# Fitting a nanobody to a bacterial quercetin 2,3-dioxygenase

This site on bacterial quercetin 2,3-dioxygenase mixes prolines, aromatic rings and histidines with charged side chains and exposed backbone. A nanobody has to cover the nonpolar surfaces while giving a partner to any polar group it takes out of water.

Target sequence: MDHGRRAPGRRRPHGGALTVAVRVVRARERYHHQTSWLSTYWHFSFDHYHDPANVAFGPLRVFNDDTVAPGTGFPPHSHADMEIVSYVLSGTLEHRDSAGHRGRIGPGELQLMSAGTGITHAESNPSATEPVHFLQVWILPRHRGRPSRWEQRALARADRAGRLLPVVGGAGAGTLAIDQDATLFLGALDPGERVGHPLDPARRAYLFVIEGGVRLDGDELLAGDQARIDGVHGLELTSTQGTELLLLDLP

Starting nanobody: QVQLQESGGGLVQPGGSLRLSCAASGFTFRNSDMSWVRQAPGEGREWVSVINGKGDTKYYVDSVKGRFTIARDNVKNTLYLLMDSLKSDDTAVYYCAKRVGEGYTDEDLYWGQGTQVTVSS

Folding the sequences together gives this model.
């Protein structure tokens, strides 16, 4: 019966029943903010950008696609009760904080900051000459008031080749431990490769294409495109060109 | 109508101490990160220290760690910087700063008028 205007990615009827939609948001539809030192795309409401229809997706509150100029960065600021993942695509990102942690991550490396009871940190580009391009993801924790933690991990492209590699999730070999019933996967797919992900229909999935393109339910998503998925029993991705992607499995 | 007013600067010899204060009004002080930022003549801004709203996490630039202490009084809406073992390199105008809304860039900060700290023999 849904004959009105519809969001992209809405499935076609199968015998009159509606399935819960795959909602595609295209790269050019993202909110873009530009300063002298920062070019950023905010996938949800953030900072001065307020859209009451675009605040969160389950516990996923922030997904920012940031480019920071050489020798600049975010001044020191505080977080509490938030799980913050940074993933560097090019360049180098430096973290310093009130608990004495310091670290740098480069391409293919991840950092998880569990703010817990509170942490004040600065994030900067330590290079005098090269920009840094990174993704930053904020996920609400399952528990409030845990001790703050900080951890980072390096990955080789081969580790995620041809598959969805879990890199943040429950405690275990090869993952950064997050205080939320959530798993972050990274994948690198050659043209024509397929990967599947089973999903309980009560859960959510969030897909972001970093580079290349994938087909999902008849839609092609290209670099910078995202899909917000719920109410399905699983998803299958077919790479249409050399592809780097990020998938979140969320409650 | 955010208002920030610094005081407590002055002339002091190397190794001396000063206590800076910042009176704040026009916002919910206890909910905001507060910063001390300094600027020496002909130089860029340097974030010296930041304290969260509750006052229980504190960030310091490396050059002042162990010598400076940031503190806040959420009843009096006052931010402090306790400066010990002062060096000539600490000579600067010191500003109290507060983020505009939830912004994270220095272009989105409210600043006080500043207080001069001069360390000379």

All structures and effects on binding here are computed predictions, not measurements. Numbering runs sequentially along each chain and follows no antibody scheme.

## 1. Glycine in place of Val50

The binder's Val50, in CDR2, rests against target Pro76 and Thr120. The glycine variant is predicted to engage the target far less strongly than the starting design, so valine stays.

No reliable pose emerges. Losing the side chain probably leaves a cavity, and glycine may also loosen the strand.

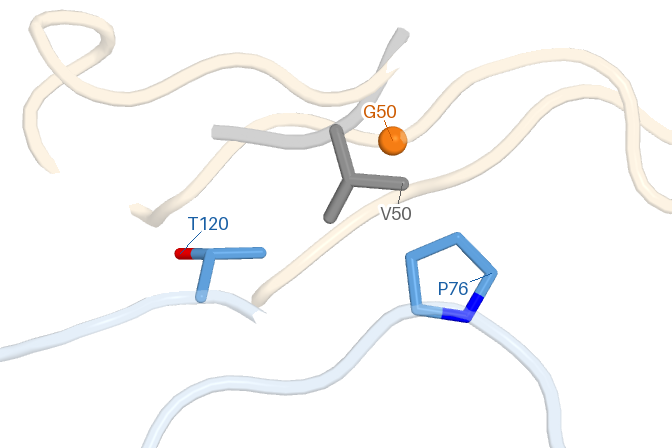
Glycine in place of Val50 near target Pro76 and Thr120, with the old side chain gray, the new residue orange and the target blue. These views use one predicted model apiece and draw its polar contacts as dashes; the discussion ignores those that don't recur across predictions.

## 2. Valine in place of Thr105, tyrosine in place of Leu109

In CDR3, Thr105 touches target Trp37, while Leu109 has no stable partner. Together, the mutations yield a tighter predicted binder, which becomes the best design so far.

Val105 still meets Trp37, and Tyr109 reaches target Pro75. A methyl replacing a hydroxyl may suit the indole, and aromatic rings sit well on proline, but this variant cannot separate the two effects.

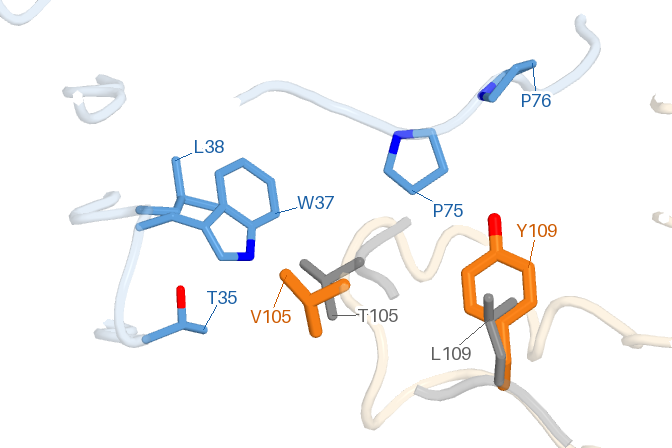
Valine in place of Thr105 and tyrosine in place of Leu109, with target Trp37, Leu38, Pro75 and Pro76.

## 3. Serine in place of Glu107

The binder's Glu107 only grazes target His33 and Thr35. What serine produces is essentially unaltered predicted binding, and glutamate is kept.

Ser107 makes no lasting contact, so those glancing touches apparently contribute little.

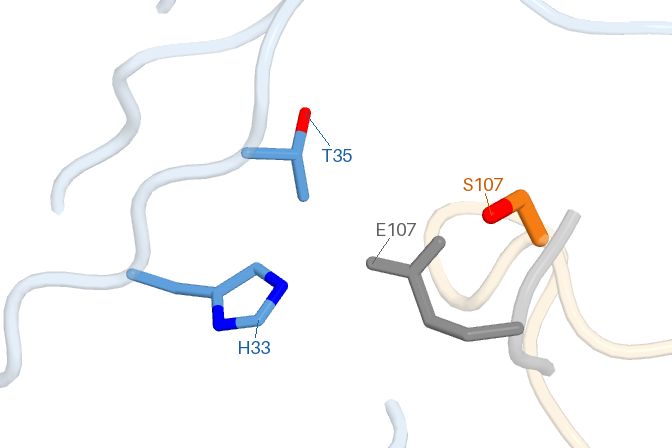
Serine in place of Glu107, with target His33 and Thr35.

## 4. Histidine in place of Val50, lysine in place of Gly103

Val50 lies on target Pro76 and Thr120, and the backbone of CDR3's Gly103 hydrogen-bonds to target Asp47. Basically, this pair pushes predicted binding sharply downward and is dropped.

His50 keeps valine's partners and Lys103 lies against target Asp47 and His48, while binder Tyr104 takes over the backbone bond. Binder Thr57 shifts its packing from target Gly118 to Thr120, and binder Asp33 loses its packing and backbone hydrogen bond with target Ser78. Histidine may crowd this region, though lysine could also be responsible.

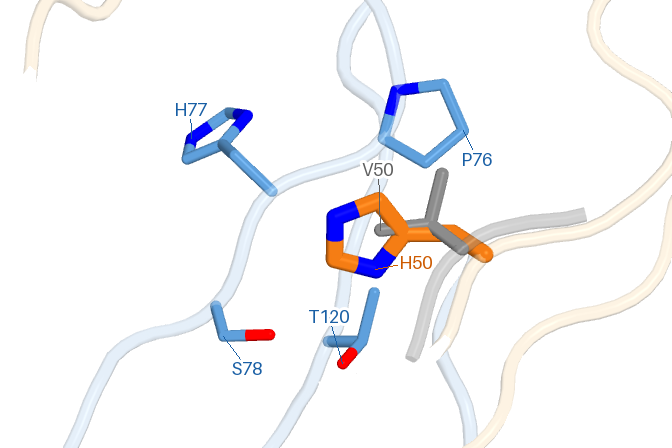
Histidine in place of Val50, with target Pro76, His77, Ser78 and Thr120.

## 5. Methionine in place of Lys54

Lys54, in CDR2, just brushes target Thr117. The methionine variant is predicted to engage the target about as strongly as the best design so far, and lysine remains.

Met54 finds no steady partner, which suggests a peripheral position.

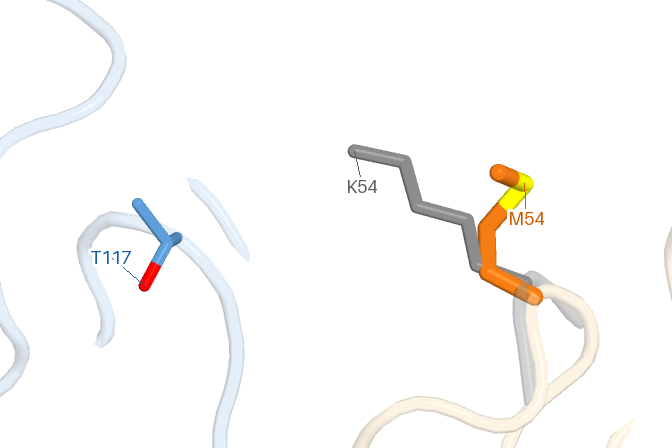
Methionine in place of Lys54, with target Thr117.

## 6. Glutamate in place of Asp108

CDR3's Asp108 sits near another negative charge, target Asp47. Glutamate yields a roughly equivalent predicted binder and is not adopted.

Glu108 has no persistent contact, and binder Val105 now touches Asp47. Any relief of repulsion seems too small to matter.

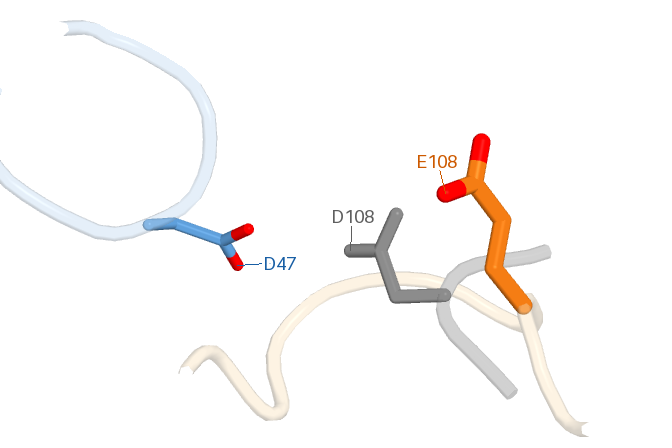
Glutamate in place of Asp108, with target Asp47.

## 7. Alanine in place of Tyr109

The binder's Tyr109 leans on target Pro75. What alanine produces is weaker predicted binding, so tyrosine stays.

Ala109 no longer reaches the target. With only one residue changed, this argues that the tyrosine contributes, plausibly by covering the proline.

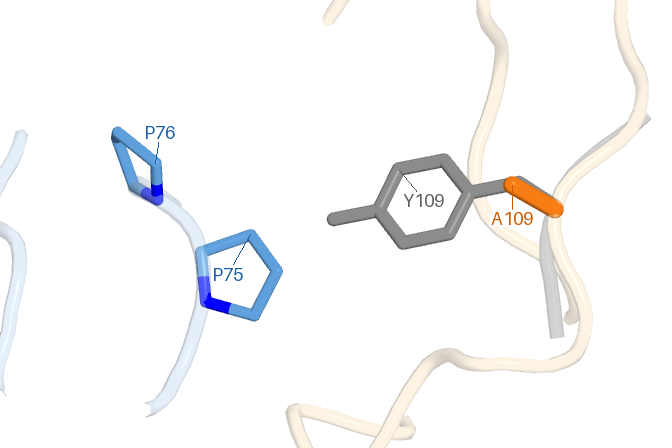
Alanine in place of Tyr109, with target Pro75 and Pro76.

## 8. Arginine in place of Asp33, tyrosine in place of Lys58

CDR1's Asp33 sits against target Ser78, hydrogen-bonding to its side chain and backbone, while CDR2's Lys58 skims target Ser98. These mutations push computed binding far downward, and neither is kept.

The variant cannot be placed with confidence. Arginine is long and cannot accept hydrogen bonds as aspartate does, making it the likelier cause, but its effect is not isolated.

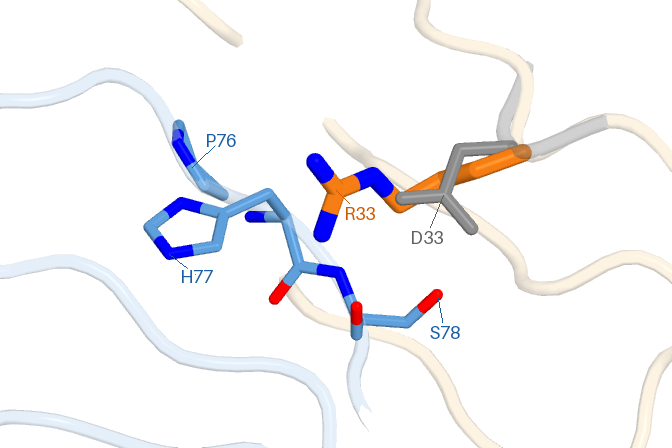
Arginine in place of Asp33, laid onto the earlier design's pose, with target Pro76, His77 and Ser78.

## 9. Glutamine in place of Tyr104, tryptophan in place of Glu107

The binder's Tyr104 nestles among target Phe46, Phe74, His77 and Trp138, and Glu107 lightly touches target His33 and Thr35. This variant is predicted to engage the target about as strongly as the best design so far, which stands.

Gln104 only grazes target Asp47 and His77, and Trp107 settles on nothing. The contacts do not explain why losing so much aromatic packing costs so little.

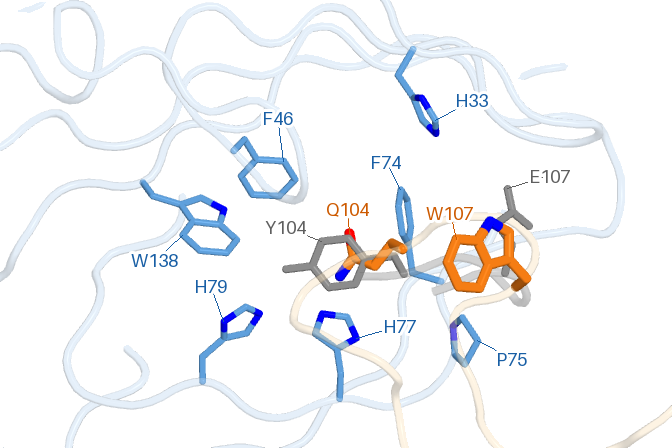
Glutamine in place of Tyr104 and tryptophan in place of Glu107, with target His33, Phe46, Phe74, His77 and Trp138.

## 10. Phenylalanine in place of Asp106

Asp106, in CDR3, has no consistent contact with the target. Phenylalanine yields a tighter predicted binder and is carried forward.

The ring lies against target Phe74, Pro75 and His77, probably burying surface that suits a carboxylate poorly. Nearby, binder Val105 gains packing with target His33, and binder Glu107 with target Thr35, while Gly103 gives up its bond to target Asp47.

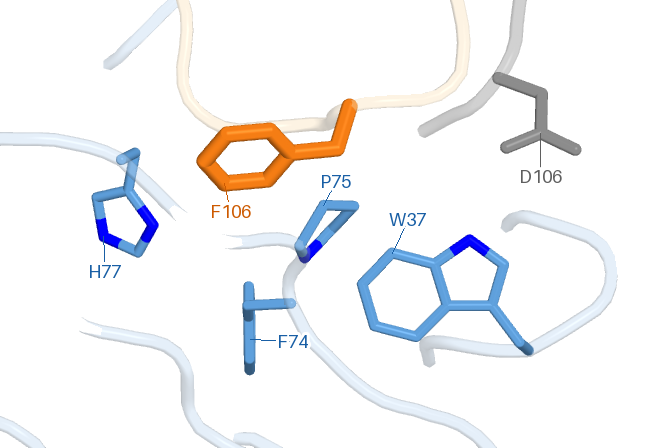
Phenylalanine in place of Asp106, with the old binder laid onto the new pose beside target Trp37, Phe74, Pro75 and His77.

## 11. Arginine in place of Tyr104, tyrosine in place of Phe106

Tyr104 now contacts target Phe46 and Trp138, and Phe106 covers target Phe74, Pro75 and His77. What the pair produces is weaker modelled binding, so both mutations are discarded.

Arg104 forms salt bridges with target Asp66 and Glu123, hydrogen-bonds to target Gln136 and touches Phe74 and His77. Tyr106 retains only Pro75. Burying arginine's charge may cost more than the bridges repay, or the added hydroxyl may displace the ring.

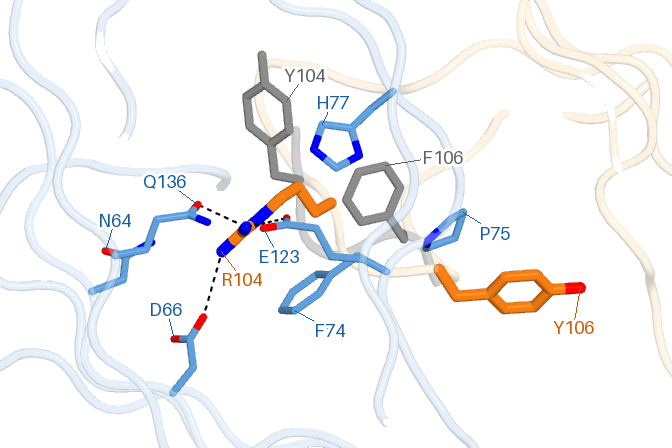
Arginine in place of Tyr104 and tyrosine in place of Phe106, with target Asp66, Phe74, Pro75, His77, Glu123 and Gln136.

## 12. Leucine in place of Tyr59

CDR2's Tyr59 spans target Pro76, Arg96, Asp97, Thr120 and Ala122. Basically, leucine pushes predicted binding downward, and tyrosine is retained.

Leu59 touches target Asp97, His121 and Ala122. In CDR3, Val105 loses target His33, and Phe106 loses target Phe74 and His77, suggesting that the broad tyrosine ring helps seat the whole nanobody.

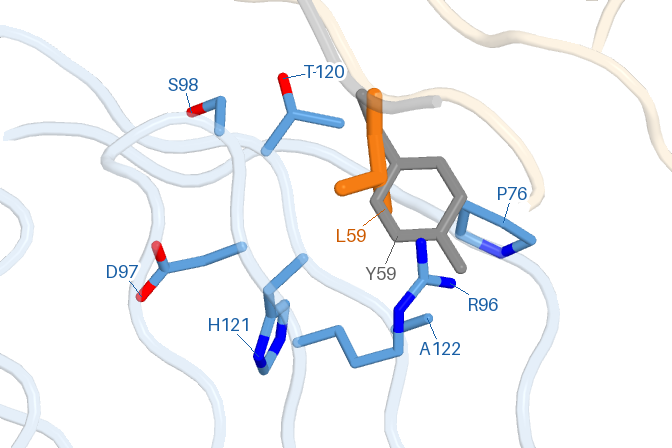
Leucine in place of Tyr59, with target Pro76, Arg96, Asp97, Thr120, His121 and Ala122.

## 13. Histidine in place of Val105

The binder's Val105 now sits against target His33, Trp42 and Asp47. The histidine variant is expected to engage the target about as strongly as the best design so far, so valine stays.

His105 hydrogen-bonds to Asp47 and rests on it and target His48, while binder Tyr104 gains a hydrogen bond to target His79. The polar gains may simply offset the lost packing.

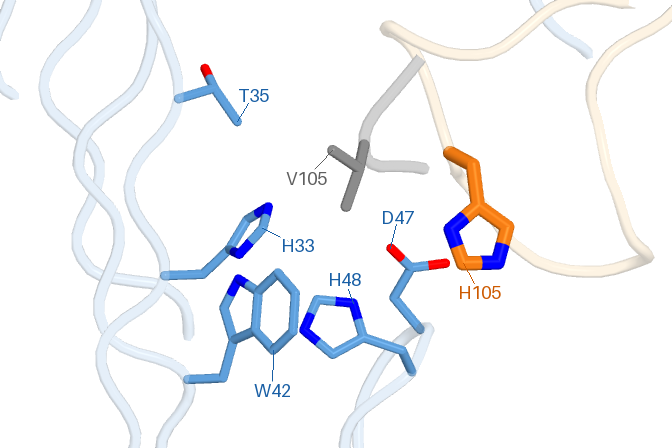
Histidine in place of Val105, with target His33, Trp42, Asp47 and His48.

## 14. Valine in place of Tyr109

At this stage the binder's Tyr109 only brushes target Pro75. Valine yields a looser predicted binder and is set aside.

Like alanine, it makes no stable contact. So faint a touch hardly explains the loss, and tyrosine may also support the shape of CDR3.

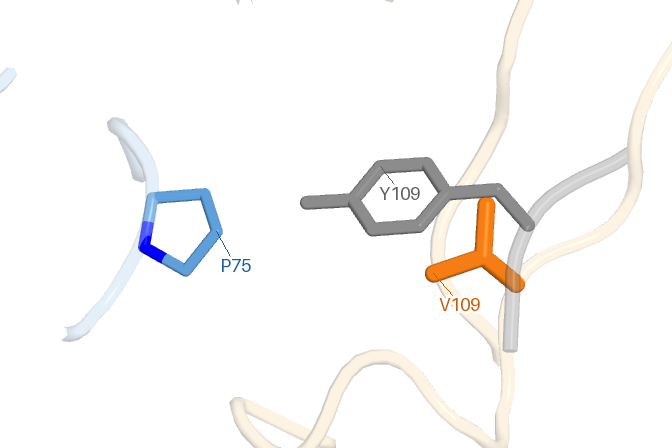
Valine in place of Tyr109, with target Pro75.

## 15. Asparagine in place of Asp56

Asp56, in CDR2, has no regular partner on the target. What asparagine produces is tighter predicted binding, and it is kept.

Asn56 hydrogen-bonds to the backbone of target Thr117. The likely reason is that an amide can donate to a backbone carbonyl, which the similarly sized carboxylate cannot.

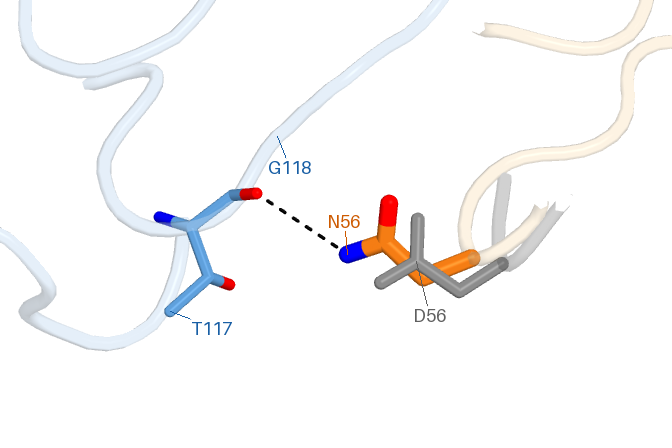
Asparagine in place of Asp56, with target Thr117 and Gly118.

## What this target wants from a binder

The best design overall is variant 15, carrying Asn56, Val105, Phe106 and Tyr109. Its interface is confidently modelled, and its predicted binding is far better than the starting design's.

Final nanobody: QVQLQESGGGLVQPGGSLRLSCAASGFTFRNSDMSWVRQAPGEGREWVSVINGKGNTKYYVDSVKGRFTIARDNVKNTLYLLMDSLKSDDTAVYYCAKRVGEGYVFEDYYWGQGTQVTVSS

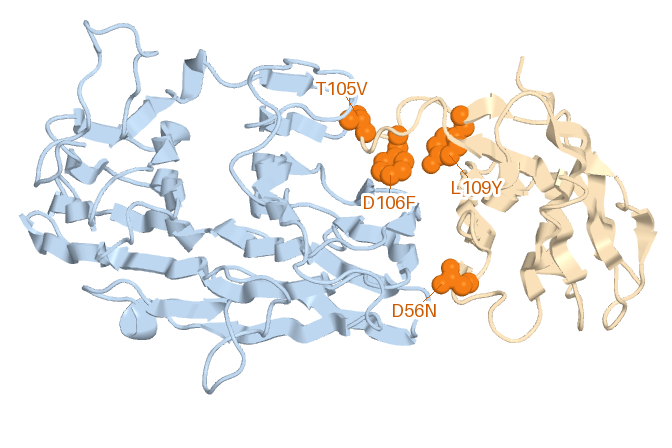
The final complex, with the target pale blue, the binder pale orange and side chains that differ from the start as orange spheres.

The predictions favor nonpolar cover for the target stretch from Phe74 to His77: a compact valine at binder position 50, a broad tyrosine at 59 and phenylalanine at 106. They also favor tyrosine at 109, although it has no steady contact in the final complex. Framework Trp47, never varied, lies on target Pro75 and Pro76.

Around that core, they favor matched polar groups, with binder Asn56 at the backbone of target Thr117 and probably binder Asp33 at target Ser78. Binder Thr57 hydrogen-bonds to target Thr120, and binder Asp62 pairs with target Arg96 and Arg102, though neither is tested.

Binder positions 54, 105, 107 and 108 appear tolerant, and the evidence at 104 is mixed. The predictions disfavor shrinking Val50, Tyr59 or Tyr109. They also disfavor the paired mutations that put a long positive side chain at 33, 103 or 104, even where new salt bridges form.